Client: The target is acylphosphatase: MSDRPCRRFRVTGRVQGVWFRASTRREAERLGLSGRAVNLADGSVEVVAAGPQAALDALAAWLRRGPPMARVESVDAEDHPDPGMQGFETG

The starting antibody Fv is: VH: EVQLVQSGAEVKKPGASVKVSCKASGYTLTSGSMHWVRQAPGQGLEWIGGILPPYGLTKYRQKFQGRVTMTADTSTSTVYMELSSLRSEDTAVYYCARQTYVRVRGKALIAIDVWGQGTLVTVSS VL: DVQVTQSPSSLSASVGDRVTITCRSSQSLLMSIGSNVLSWYLHKPGKAPQLLIYWASNRASGVPDRFSGSGSGTDFTLTISSLQPEDFATYYCMQSLNEPLTFGQGTKVEIK

Consultant: Every structure and binding outcome here is a prediction drawn from a modelled interface, not a measurement.

Client: Numbering sequentially along the heavy chain (HC) and light chain (LC), what does HC Thr100Ile + Tyr101Thr do?

Consultant: The pair is predicted to be beneficial and becomes the current lead. In CDR-H3, HC Tyr101 lies against target Arg14 and Met69 and hydrogen-bonds to the Pro68 backbone, whereas threonine only grazes Arg14 and Met69. HC position 100 skims Met69 either way, and some LC packing disappears. These contacts don't explain the gain, and neither edit can be credited alone.

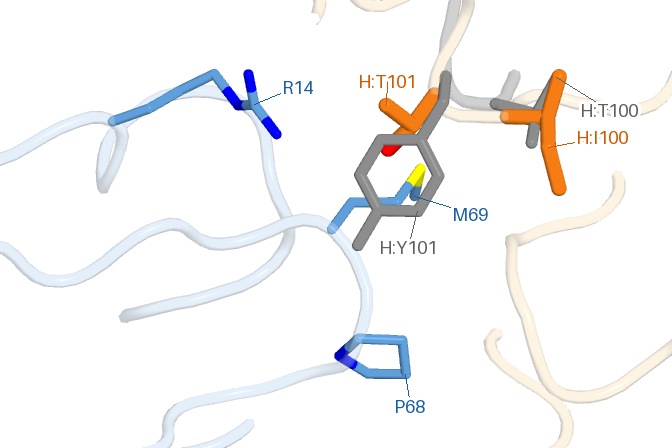
HC Thr100Ile + Tyr101Thr, with old side chains gray, new ones orange, and target Arg14, Pro68 and Met69 blue. These views use one predicted model apiece and draw its polar contacts as dashes; the text counts only contacts that most of the models share.

Client: What about HC Gln99Tyr?

Consultant: It ranks lower than the current lead, so glutamine stays. Both side chains rest against target Met69. The bulkier ring finds no new partner and may be harder to accommodate at the base of CDR-H3.

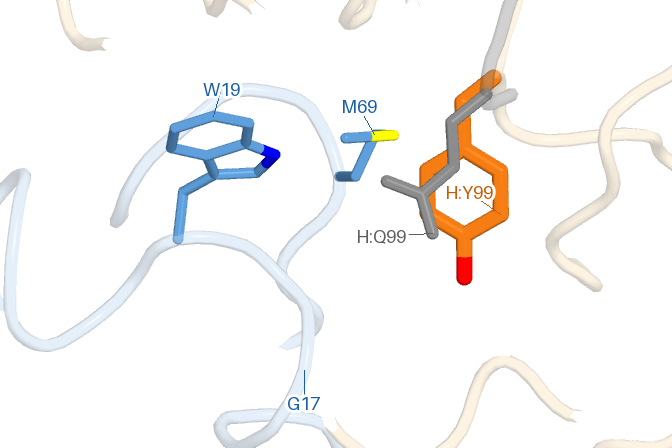
HC Gln99Tyr with target Gly17, Trp19 and Met69.

Client: And LC Ile33Asp?

Consultant: The modelled interface improves, and the edit is carried forward. This CDR-L1 isoleucine has no consistent partner in the current lead, while aspartate forms a salt bridge with target Arg14. HC Ile110 loses contact with that arginine, but pairing the positive charge apparently matters more.

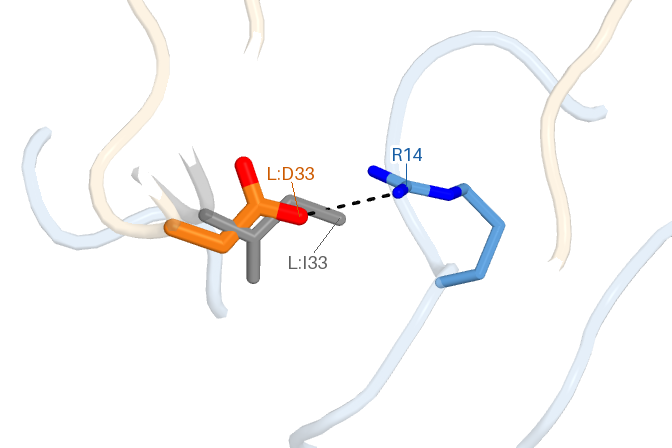
LC Ile33Asp with target Arg14.

Client: How does HC Leu52Asp fare?

Consultant: It is predicted to be strongly deleterious and is dropped. In CDR-H2, leucine sits against target Trp19. The aspartate variant cannot be placed reliably on the target, so its contacts are unknown. A likely cost is burying a charge where a nonpolar side chain covered the indole ring.

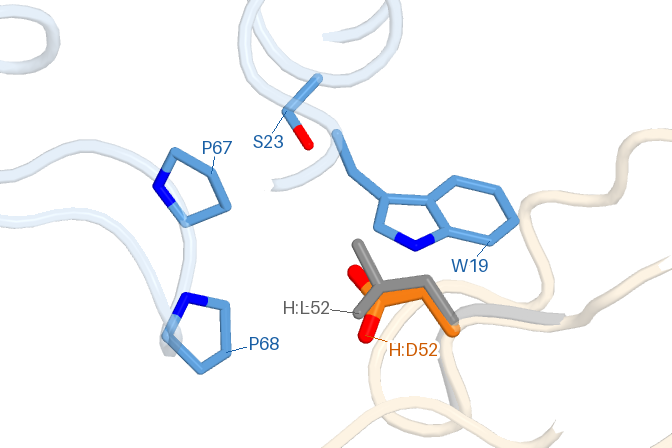
HC Leu52Asp overlaid on the current lead's pose, with target Trp19, Ser23, Pro67 and Pro68.

Client: What happens with HC Pro54Glu?

Consultant: This variant ranks higher and becomes the current lead. Proline and glutamate both contact target Pro68, and HC Ile110 slips away from target Met69. Removing proline's backbone constraint might let CDR-H2 settle differently, but the contacts offer no clear explanation.

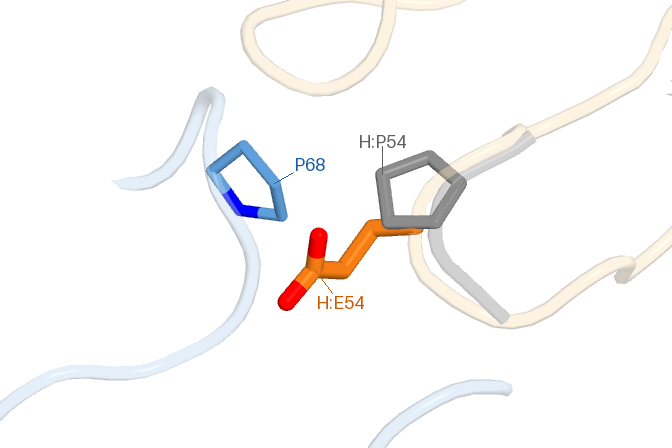
HC Pro54Glu with target Pro68.

Client: And HC Arg103Glu?

Consultant: It is computed to be favorable and joins the current lead. The CDR-H3 arginine sits near target Arg71, bringing positive charges together. Glutamate has no persistent target contact, so the gain probably reflects relief from repulsion. HC Ile110 also returns to target Met69.

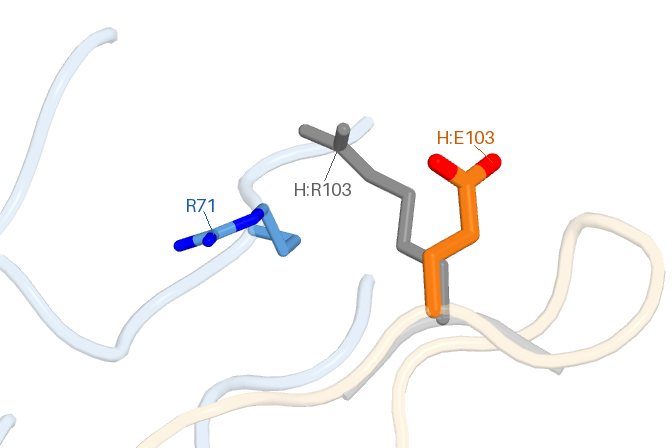
HC Arg103Glu with target Arg71.

Client: What does LC Ser32Ala do?

Consultant: It is predicted to be neutral, and serine stays. This CDR-L1 serine touches target Asp42 and hydrogen-bonds to its backbone. Alanine keeps the packing without the bond, suggesting that the bond adds little, as often happens when water can substitute.

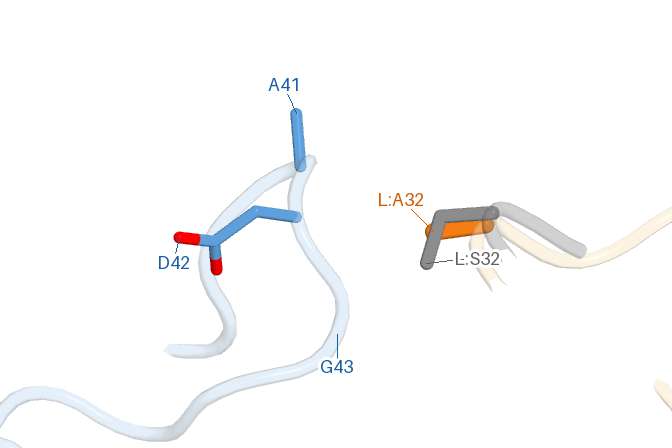
LC Ser32Ala with target Ala41, Asp42 and Gly43.

Client: How about HC Leu57Asn?

Consultant: The modelled interface deteriorates sharply, so the edit is discarded. The CDR-H2 leucine spans target Trp19 and the helical residues Ala22, Ser23 and Arg26, while asparagine retains only Trp19. The HC Tyr55 backbone gains a hydrogen bond to target Arg26, and HC Ala108 loses its packing against target Arg14. A polar amide seems a poor replacement for leucine's hydrocarbon surface along the helix.

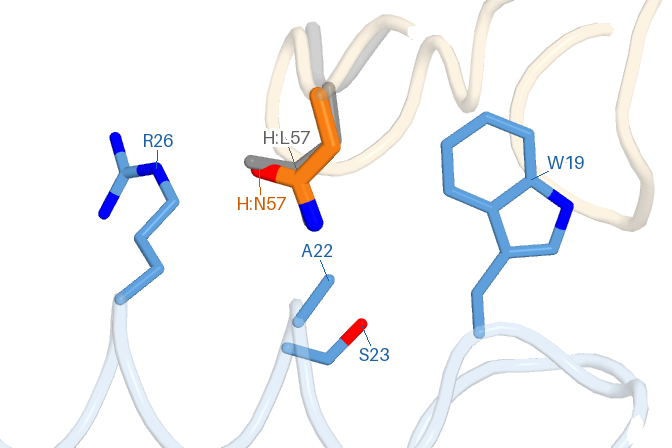
HC Leu57Asn with target Trp19, Ala22, Ser23 and Arg26.

Client: And HC Leu52Phe?

Consultant: It ranks far lower, and leucine remains. Phenylalanine keeps target Trp19 and also reaches Pro67, Pro68 and Met69. HC Gln99 gains a hydrogen bond to the target Gly17 backbone, and LC Met31 meets target Arg14. However, HC Glu54 leaves target Pro68, HC Tyr55 loses its packing and hydrogen bond with target Trp62, and LC Asp33 approaches the similarly charged target Glu73. The larger ring appears to win its contacts by disturbing the surrounding fit.

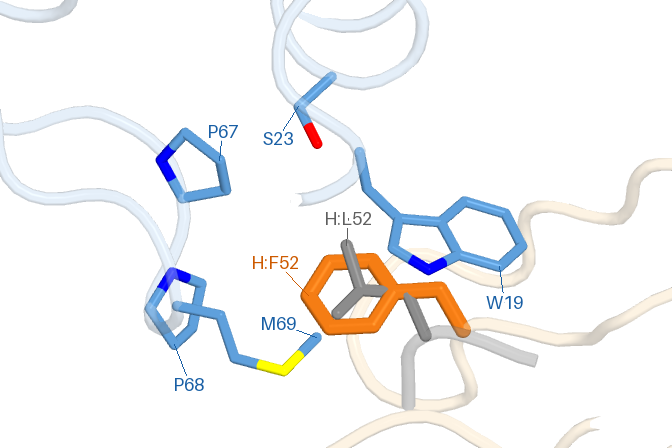
HC Leu52Phe with target Trp19, Ser23, Pro67, Pro68 and Met69.

Client: What comes of HC Leu29Ile?

Consultant: It ranks about level with the current lead and is not adopted. Neither side chain consistently reaches the target from this CDR-H1 position, which fits the outcome. HC Ile110 loses target Met69 at no evident cost.

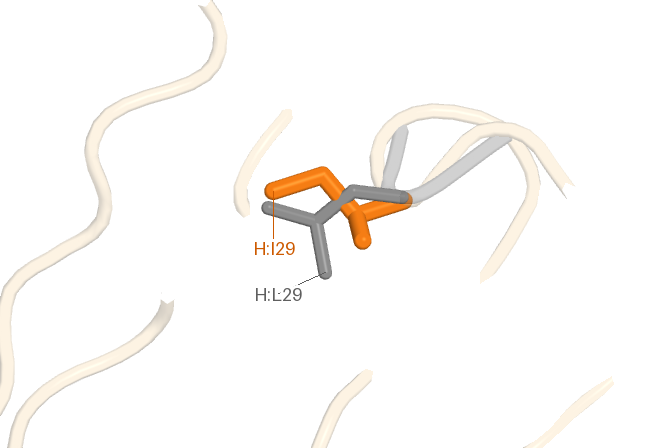
HC Leu29Ile, with no target residue near enough to draw.

Client: What about HC Ser33Glu?

Consultant: It is computed to be highly unfavorable, so serine is retained. This small CDR-H1 residue nestles against target Trp19 and hydrogen-bonds to it. With glutamate, no dependable arrangement of the complex emerges. Presumably a longer, charged side chain fits poorly so close to the ring.

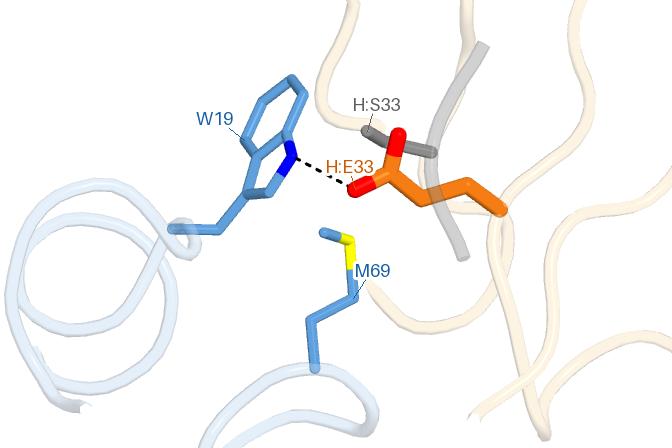
HC Ser33Glu with target Trp19 and Met69.

Client: And LC Trp55Phe?

Consultant: The edit is predicted to be neutral, leaving the current lead unchanged. Either CDR-L2 ring lies against target Arg14, so the smaller aromatic seems sufficient. HC Ile110 also picks up that arginine, and LC Ser32 gains a hydrogen bond to the target Gly43 backbone, without net benefit.

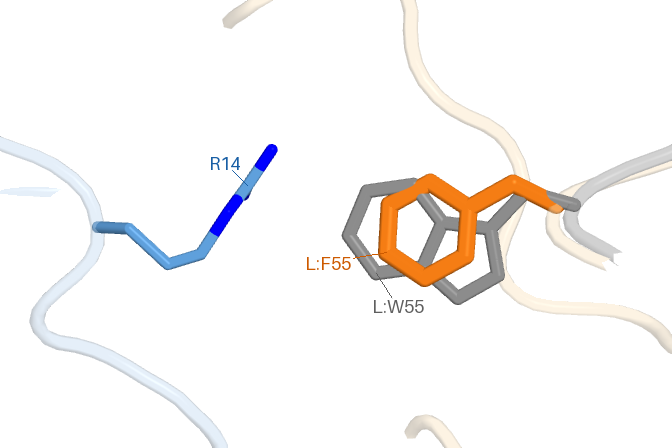
LC Trp55Phe with target Arg14.

Client: How does HC Tyr55Ile + LC Ser35Lys compare?

Consultant: It ranks far lower, and neither edit is kept. HC Tyr55 contacts target Ser23, Arg26, Trp62 and Pro67 and hydrogen-bonds to Trp62, while LC Ser35 just brushes target Arg14. The variant's placement is too uncertain to assign contacts. Losing the broad ring could hurt, as could putting lysine near arginine, but the two effects cannot be separated.

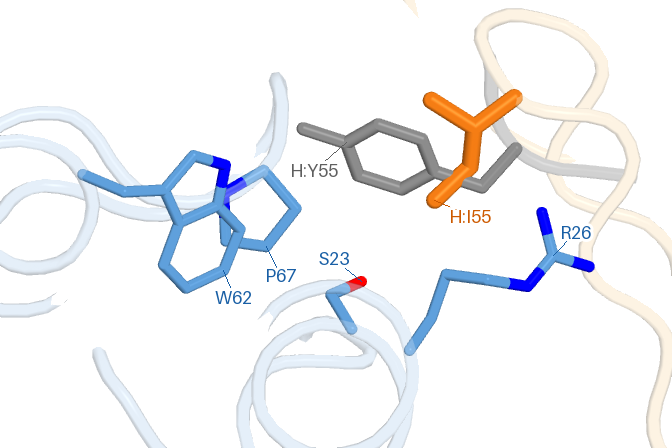
HC Tyr55Ile with target Ser23, Arg26, Trp62 and Pro67.

Client: What about HC Gly32Asp + Leu52Asp?

Consultant: The pair is predicted to be severely deleterious and is set aside. HC Gly32 lightly touches target Met69 and HC Leu52 covers target Trp19, but the variant yields no trustworthy binding geometry. Leu52Asp alone was already strongly unfavorable in an earlier lead, so it could account for this result. The effect of Gly32Asp remains unknown.

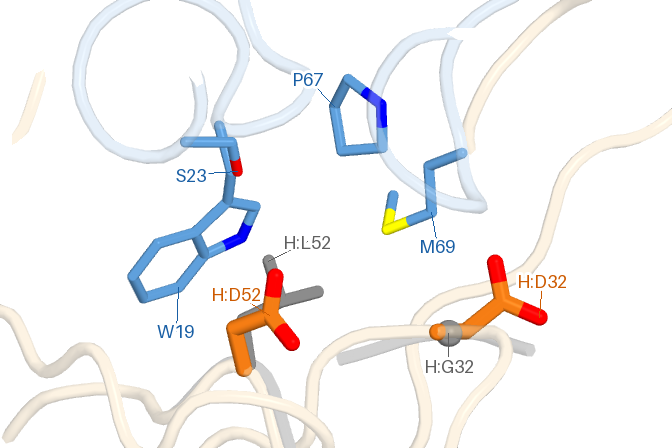
HC Gly32Asp + Leu52Asp overlaid on the current lead's pose, with target Trp19, Ser23, Pro67 and Met69.

Client: And HC Leu57Val?

Consultant: The modelled interface deteriorates, so leucine stays. Valine holds target Trp19, Ala22 and Arg26 but misses Ser23. Farther away, HC Thr101 loses a hydrogen bond to the target Met69 backbone and its contact with Arg71, and HC Ala108 stops packing against target Arg14. The penalty is milder than asparagine's, suggesting that both nonpolar character and reach matter.

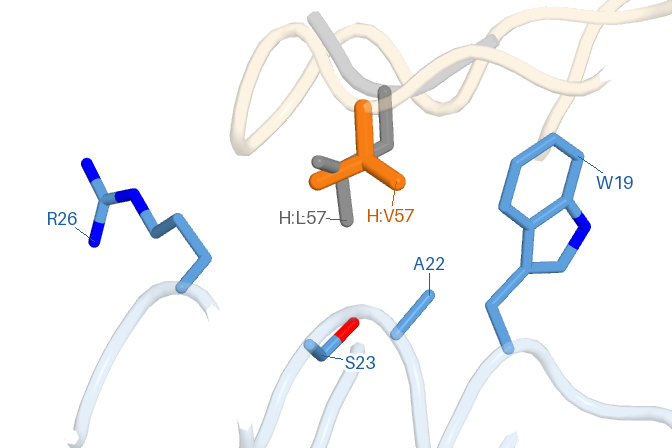
HC Leu57Val with target Trp19, Ala22, Ser23 and Arg26.

Client: Which design ranks highest overall?

Consultant: The one carrying HC Pro54Glu + Thr100Ile + Tyr101Thr + Arg103Glu and LC Ile33Asp, which ranks far above the start: VH: EVQLVQSGAEVKKPGASVKVSCKASGYTLTSGSMHWVRQAPGQGLEWIGGILPEYGLTKYRQKFQGRVTMTADTSTSTVYMELSSLRSEDTAVYYCARQITVEVRGKALIAIDVWGQGTLVTVSS VL: DVQVTQSPSSLSASVGDRVTITCRSSQSLLMSDGSNVLSWYLHKPGKAPQLLIYWASNRASGVPDRFSGSGSGTDFTLTISSLQPEDFATYYCMQSLNEPLTFGQGTKVEIK

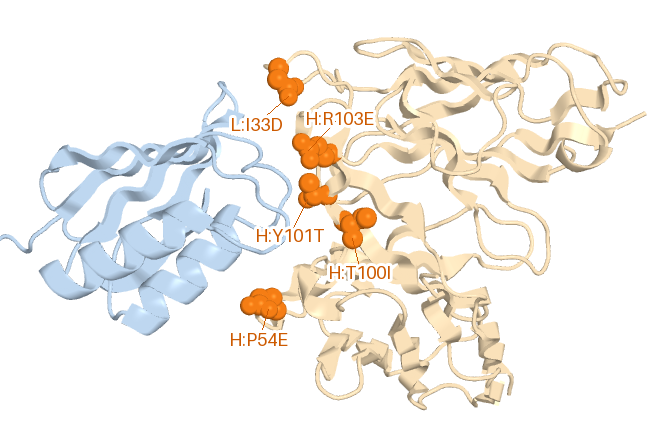
The final complex, with the target pale blue, the binder pale orange and side chains that differ from the start as orange spheres.

Client: What does this target want from a binder?

Consultant: The predictions favor a close fit around target Trp19 and the adjacent helix, with a small hydrogen-bonding serine at HC 33 and leucines at HC 52 and 57. They support keeping HC Tyr55 against target Trp62, though that evidence comes from a paired edit. Beside target Met69, they prefer glutamine to tyrosine at HC 99, and favor HC Ile100 with Thr101 as a pair.

For the target's arginines, they favor aspartate at LC 33 to pair with Arg14, and glutamate over arginine at HC 103 near Arg71. Either tryptophan or phenylalanine serves at LC 55. They argue against acidic residues beside target Trp19, extra bulk at HC 52, and shorter or polar side chains at HC 57.